# Side-chain preferences at a minibinder interface with Cas4

A phenylalanine projects from a strand of the bacterial CRISPR-associated exonuclease Cas4, meeting successive turns of the second helix of a 63-residue minibinder. The binder's first helix lies against a neighbouring, largely helical surface.

Target sequence: MSSVEIAIRSIQHYLYCPHRWGLLEIDKAWEENIFVTKANLMHKRVHDPKKNYISRGKKVFTSVPIYNDLEPYNLYGMTDCMELHENKNGISINGSKEKYQIVIVEYKPTKPKNQEYREDDLMQVFAQKLCIDFVFGGDCKGVIYYGDVKKRVALPLQEHFQQYDDFLRKTLEEMRDYLEEGEIPPIRKNQKCSGCSMKDLCMPSMKKINDVRNEIEKIERASI

Starting binder: KPDEDLSPADRIRSRILLAQIEAAQDRLAALIAMEPGDDIMEARQETQRRIVLLMIQHLDVVS

The two are predicted to dock like this:
Amino acid sequence: MSSVEIAIRSIQHYLYCPHRWGLLEIDKAWEENIFVTKANLMHKRVHDPKKNYISRGKKVFTSVPIYNDLEPYNLYGMTDCMELHENKNGISINGSKEKYQIVIVEYKPTKPKNQEYREDDLMQVFAQKLCIDFVFGGDCKGVIYYGDVKKRVALPLQEHFQQYDDFLRKTLEEMRDYLEEGEIPPIRKNQKCSGCSMKDLCMPSMKKINDVRNEIEKIERASI
Amino acid sequence: KPDEDLSPADRIRSRILLAQIEAAQDRLAALIAMEPGDDIMEARQETQRRIVLLMIQHLDVVS
Repeated sequence: MSSVEIAIRSIQHYLYCPHRWGLLEIDKAWEENIFVTKANLMHKRVHDPKKNYISRGKKVFTSVPIYNDLEPYNLYGMTDCMELHENKNGISINGSKEKYQIVIVEYKPTKPKNQEYREDDLMQVFAQKLCIDFVFGGDCKGVIYYGDVKKRVALPLQEHFQQYDDFLRKTLEEMRDYLEEGEIPPIRKNQKCSGCSMKDLCMPSMKKINDVRNEIEKIERASI
Repeated sequence: KPDEDLSPADRIRSRILLAQIEAAQDRLAALIAMEPGDDIMEARQETQRRIVLLMIQHLDVVS
């Protein structure tokens, strides 16, 4: 039995604040068929090849759909930017004349204080790497670009692969358990929420999606 | 580069490549909507690889 598919962006949302993820995204997962949701996401965000460009000798593509169909991943999403760097030790893409090193670039507007990257952002790029390598092979690199300081930060994705893969697998299991139970993860102890866009709408004591889930079950049982 | 800077032959190549990319993107979207089996999983990968190759070729024409 296949594990439920998870959008890569949902992984970052979960790691940023599990409670917020629960409030915003568990209802969506229950309301929509996952195959319809996946197809809609990738169809609506069809890449416009006229926006591709060459910069400093590398080919740059934006909004590239990606996925990993293997258990326990079952991931789908989009990259912000995929760079192809000509490299003799890289991969051939569908018989391409040149070989390429693929580099994923994730844009974040603001660099975190006192660290090179947030772990939720790193894990987003790690999931993207698993998808890119699934489709193209090779060992793609990951970079975060911070708009405010105009700085690229390389991520040690392969250097710590087992650590990140173990953490991702645990995270996916947790997310799938919450989705199956319809249970909203609790707010972490001592969490600071002053900058959260949902501060006024947050229900910090909410533990279950009671009314919507119960109503859906009643409707489903009644329609036998 | 703007189309006016391309030779007539390169303008034709660019338009053919753009049409091929669009068709392959539509095929990928259709494959993503299907329930995965071994043949569908393989077709998704082949289609995505083809899209990226076509995009490489298009950049080689217009850049």

All structures and binding changes described here are computed predictions, not measurements. Each mutant is made from, and compared with, the parent sequence, meaning the best design at that point.

## The strand surface and its borders

Swap in Pro36Leu/Val52Met and the design is predicted to bind more strongly, becoming the parent sequence. Binder loop residue 36 exchanges target Phe35 for Asp69. On helix 2, Met52 keeps valine's partners, target Phe61, Met82, Ile93 and Phe136. The longer side chain may fill this hydrophobic patch better, but the mutations' contributions cannot be separated.

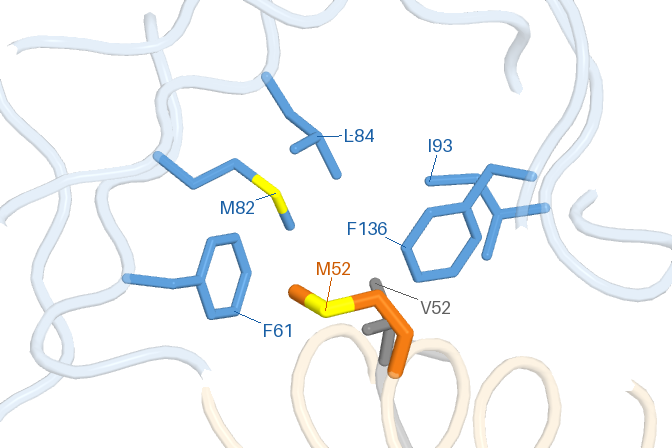
Val52Met, with the old side chain gray, the new one orange, and target Phe61, Met82, Ile93 and Phe136 blue. Here and below, any dashes link polar atoms that lie close in one sampled model; the discussion ignores those that don't recur across predictions.

With Leu59Ser in place, the modelled binder engages Cas4 less well. Near the end of helix 2, leucine spans target Asn52, Tyr53, Ile54, Lys59 and Phe61, whereas serine reaches only Lys59 and Phe61. Contacts elsewhere with target His47 and Pro49 also lapse. A small polar group probably covers this surface poorly, and leucine is retained.

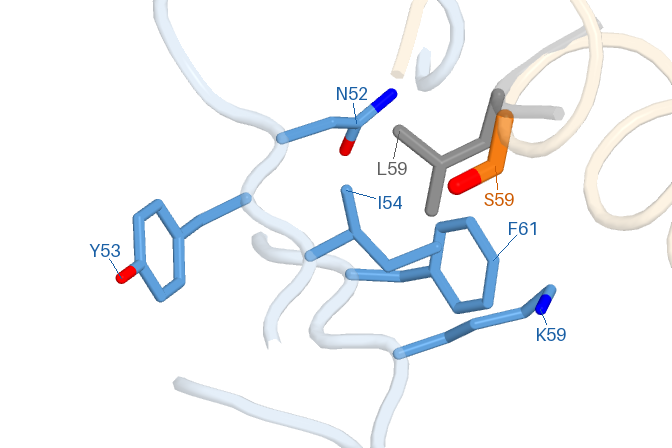
Leu59Ser beside target Asn52, Tyr53, Ile54, Lys59 and Phe61.

For Leu28Gln, predicted binding improves, and the mutation is carried forward. On helix 1, leucine rests against target Met42, while glutamine only grazes Met42 and Tyr67. These contacts do not explain the gain.

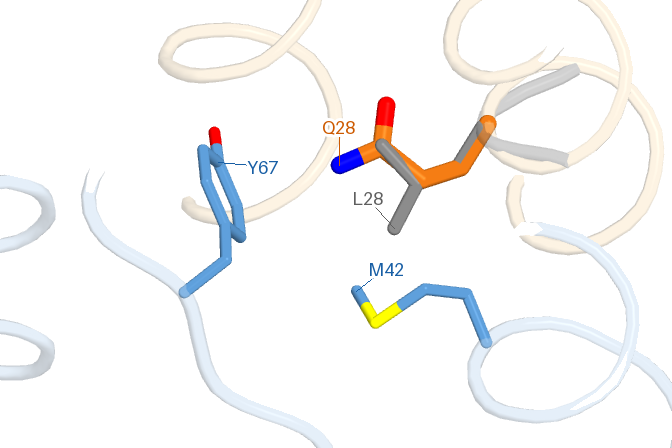
Leu28Gln near target Met42 and Tyr67.

Gln45Val leaves predicted binding about the same. This helix 2 residue keeps its backbone hydrogen bond to target Tyr67 and still touches Phe134, but trades a hydrogen bond to the Phe134 backbone for contact with Val135. Like every mutant that merely matches the parent sequence, it is not carried forward.

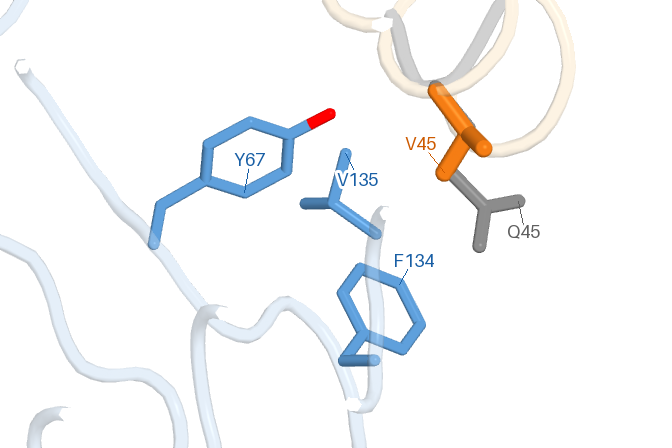
Gln45Val with target Tyr67, Phe134 and Val135.

Computed affinity following Met55Trp is essentially unchanged. On helix 2, tryptophan retains target His47, Pro49 and Phe61 and adds Val64. Binder Arg44 and Ile56 lose some packing, which may offset the larger ring's reach.

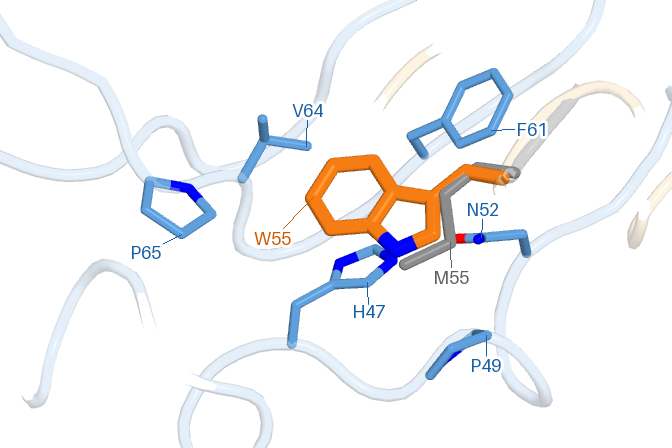
Met55Trp among target His47, Pro49, Phe61 and Val64.

When Met52Phe is modelled, the complex is about as stable as before. The ring keeps target Phe61, Met82 and Phe136 and exchanges Ile93 for Val64, suggesting that the patch accepts either large hydrophobic side chain.

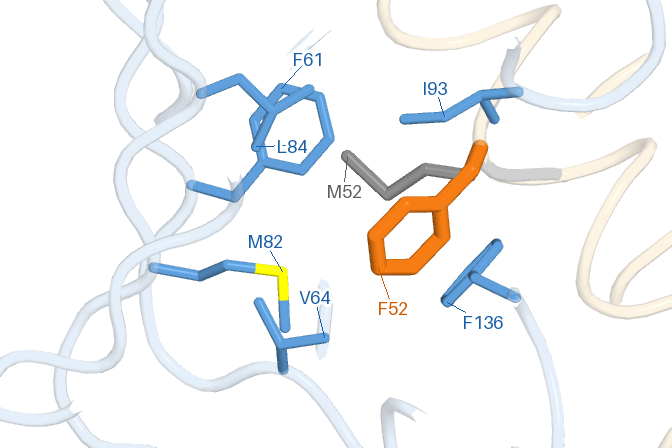
Met52Phe among target Phe61, Val64, Met82, Ile93 and Phe136.

Introduce Ile56Val and the mutant is expected to bind much like the parent sequence. The shorter helix 2 side chain keeps target Phe61 but no longer reaches Lys59, Leu84 or Ile93, contacts that appear dispensable here.

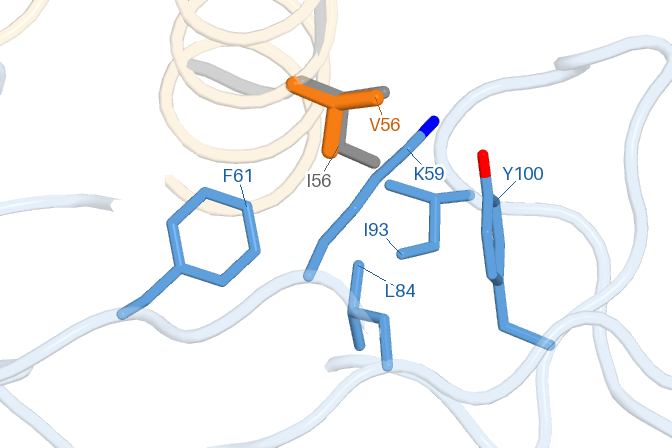
Ile56Val beside target Lys59, Phe61, Leu84 and Ile93.

## Around target Phe136 and the binder's C-terminus

With Leu36Ala/Arg49Ala in place, predicted engagement is far poorer, and the parent sequence stands. Ala36 has no steady partner, where leucine met target Asp69. On helix 2, Ala49 still touches target Asn94 and Phe136 but lacks arginine's hydrogen bond to the Val135 backbone. Helix 1 contacts also rearrange, suggesting a shifted pose for which either truncation could be responsible.

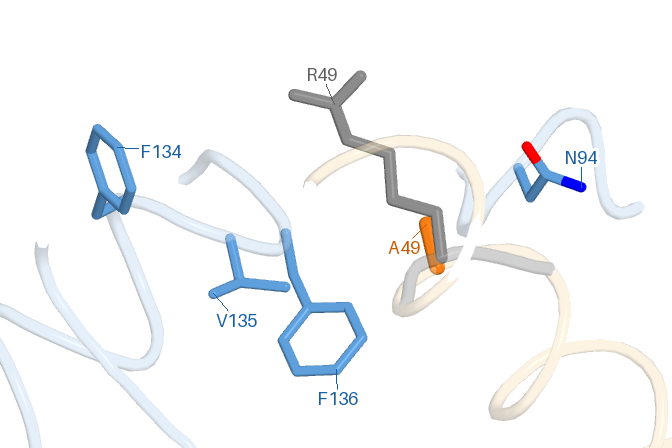
Arg49Ala beside target Asn94, Val135 and Phe136.

In the case of Gln25Met/Arg49Phe, predicted binding suffers, and neither mutation is kept. On helix 1, Met25 touches target His47 without glutamine's hydrogen bond to its backbone. Phe49 lies against target Ile93 and Phe136 but cannot hydrogen-bond to Val135. Nonpolar contact may be a poor substitute for these bonds, although neither loss is tested alone.

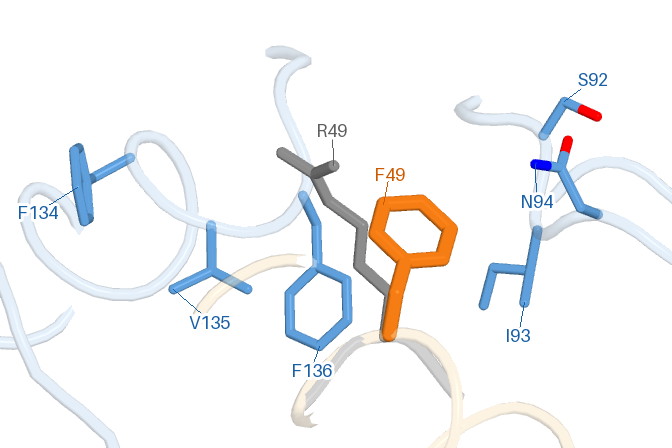
Arg49Phe beside target Ile93, Asn94, Val135 and Phe136.

Ser63Phe yields a comparable binder in the model. The C-terminal residue adds target Tyr53 to its contact with Ile54, perhaps to little effect because chain ends tend to be mobile.

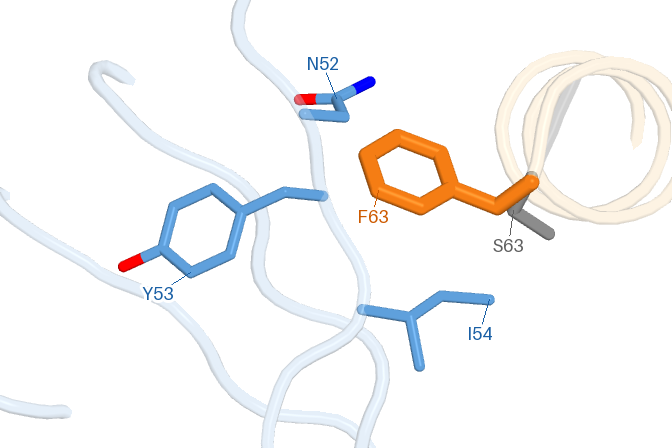
Ser63Phe near target Asn52, Tyr53 and Ile54.

## Along helix 2 and across to helix 1

Predicted affinity after Met55Leu turns out much the same. Leucine keeps target Pro49 and Phe61 but loses His47, so methionine's extra reach seems unnecessary.

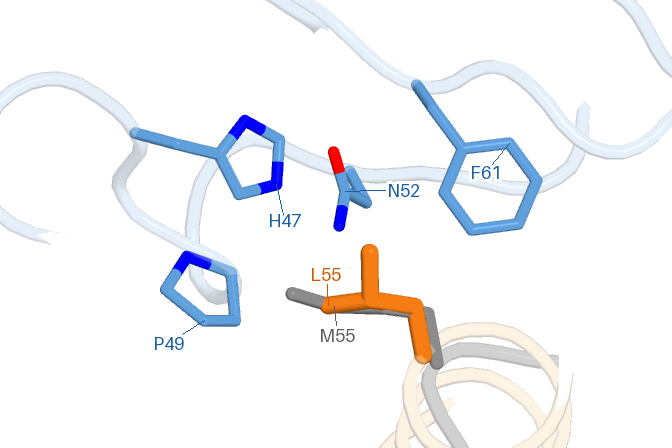
Met55Leu with target His47, Pro49 and Phe61.

When Gln48Glu/Arg50Gln is modelled, the stability of the complex is largely unaffected. On helix 2, Glu48 retains target Val135 but loses Tyr67, and residue 50 only brushes target Asn94 in either form. Neither position forms a salt bridge with Cas4, which may explain why the shift in charge is tolerated.

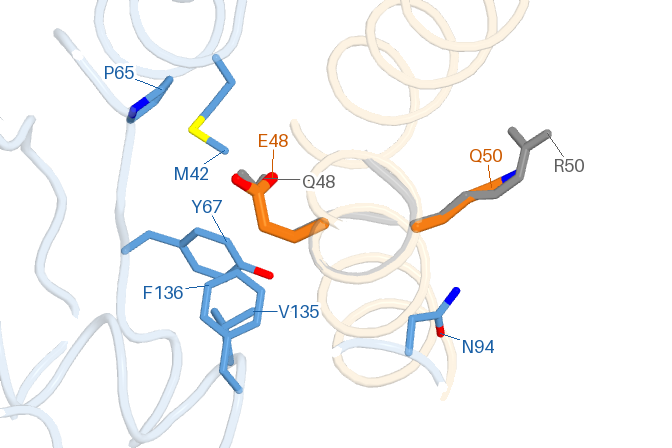
Gln48Glu/Arg50Gln near target Tyr67, Asn94, Val135 and Phe136.

Swap in Asp26Leu/Leu59Ile and predicted binding ends up level with the parent sequence. On helix 1, Leu26 loses aspartate's hydrogen bond to target His43, while binder Glu22 gains a possibly compensating salt bridge to target Arg45. Ile59 preserves all of leucine's partners, consistent with a preference for hydrophobic bulk there.

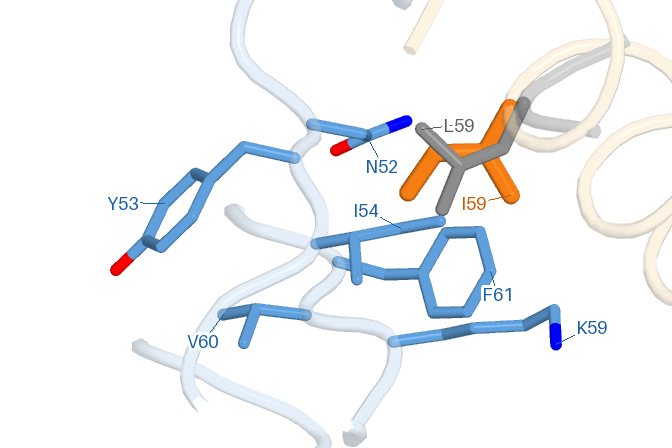
Leu59Ile beside target Asn52, Tyr53, Ile54, Lys59 and Phe61.

## Target Tyr67 and the wider interface

With Ile32Phe/Gln45Arg in place, Cas4 is predicted to be engaged better, and this mutant becomes the parent sequence. On helix 1, Phe32 keeps target Lys38, Ala39 and Met42 and extends to Tyr67. Binder Arg45 retains its backbone hydrogen bond to Tyr67, loses the bond to target Phe134 and gains contact with Val135. Separately, binder Asp26 forms a salt bridge with the target's own Arg45. Broader packing may help, but neither mutation can be credited alone.

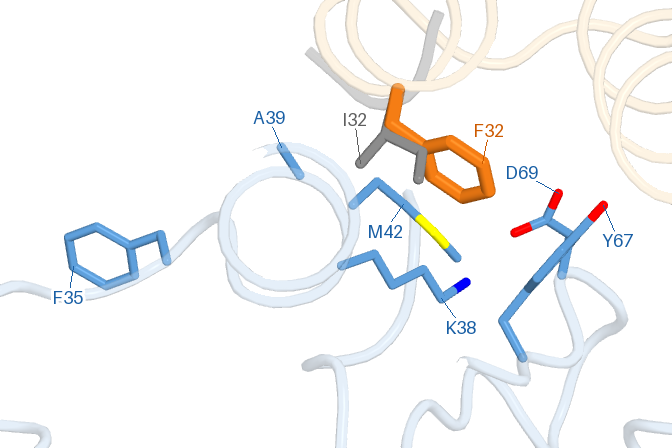
Ile32Phe among target Lys38, Ala39, Met42 and Tyr67.

As for Phe32Met/Arg50Phe, computed binding hardly changes. Met32 reaches the same target residues as phenylalanine, including Tyr67, suggesting that an aromatic ring is not required. Phe50, like arginine, only skims target Asn94.

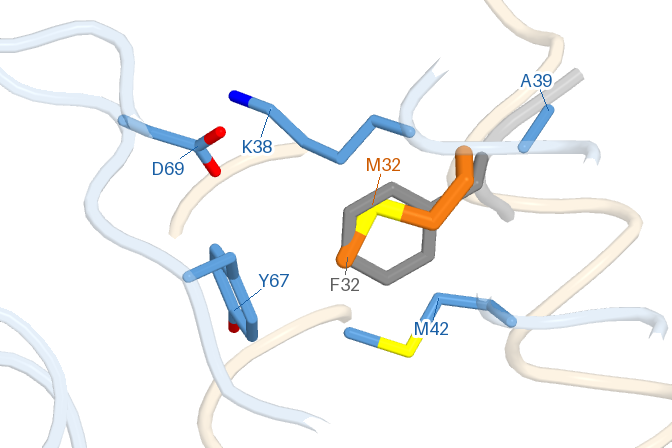
Phe32Met among target Lys38, Ala39, Met42 and Tyr67.

Gln48Met/Met55Ser leaves the design an equally good binder by prediction. Met48 gives up a hydrogen bond to the target Pro65 backbone and adds contacts with Ile66 and Tyr67. Ser55 keeps target Phe61 but loses His47 and Pro49. The effects may cancel, or both may be small.

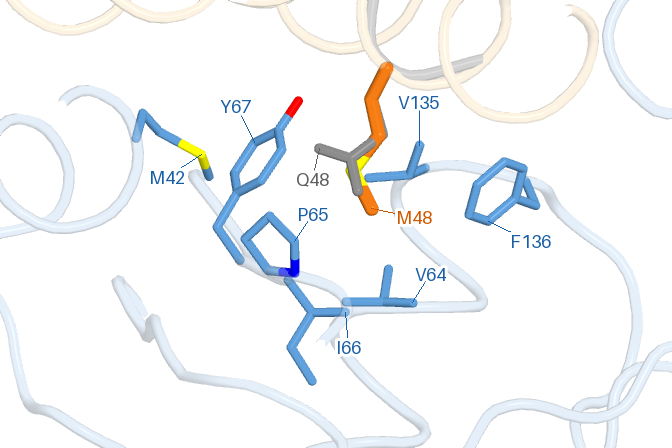
Gln48Met beside target Pro65, Ile66, Tyr67, Val135 and Phe136.

Expected affinity following Asp26Glu/Ile56Leu is about the same. Glu26 preserves the salt bridge to target Arg45, and Leu56 meets target Lys59, Phe61, Leu84, Ile93 and Tyr100 just as isoleucine does. Conserved chemistry probably accounts for the result.

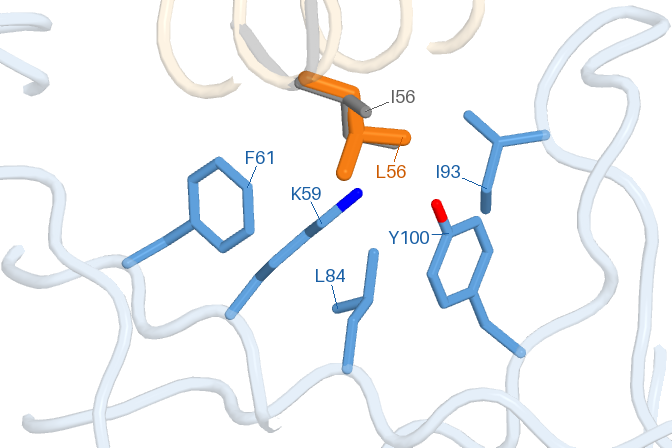
Ile56Leu among target Lys59, Phe61, Leu84, Ile93 and Tyr100.

## The interface as a whole

The best design in the series carries Leu28Gln/Ile32Phe/Pro36Leu/Gln45Arg/Val52Met and is predicted to bind far better than the starting binder.

Final binder: KPDEDLSPADRIRSRILLAQIEAAQDRQAALFAMELGDDIMEARRETQRRIMLLMIQHLDVVS

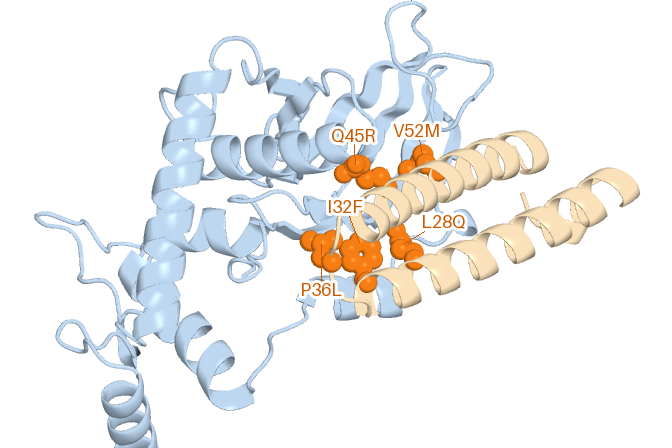
The final complex, with Cas4 pale blue, the binder pale orange and side chains that differ from the start as orange spheres.

The predictions favor a hydrophobic face on helix 2 around target Phe61, with methionine or phenylalanine at binder position 52, a branched aliphatic residue at 56, and leucine or isoleucine at 59. On helix 1 they favor glutamine over leucine at 28, and phenylalanine or methionine at 32, where both reach target Tyr67. Binder Leu36 and Arg45, and the hydrogen bonds from Gln25 and Arg49 to the target backbone, also belong to the preferred arrangement, though the evidence for each comes from paired mutations.

Binder positions 26, 48, 50, 55 and 63 tolerate the alternatives tried, and added aromatic bulk at 55 or 63 brings no predicted benefit. The changes to avoid are serine at 59 and the replacement of Arg49 by a nonpolar residue, at least when Leu36 is also truncated or Gln25 loses its amide.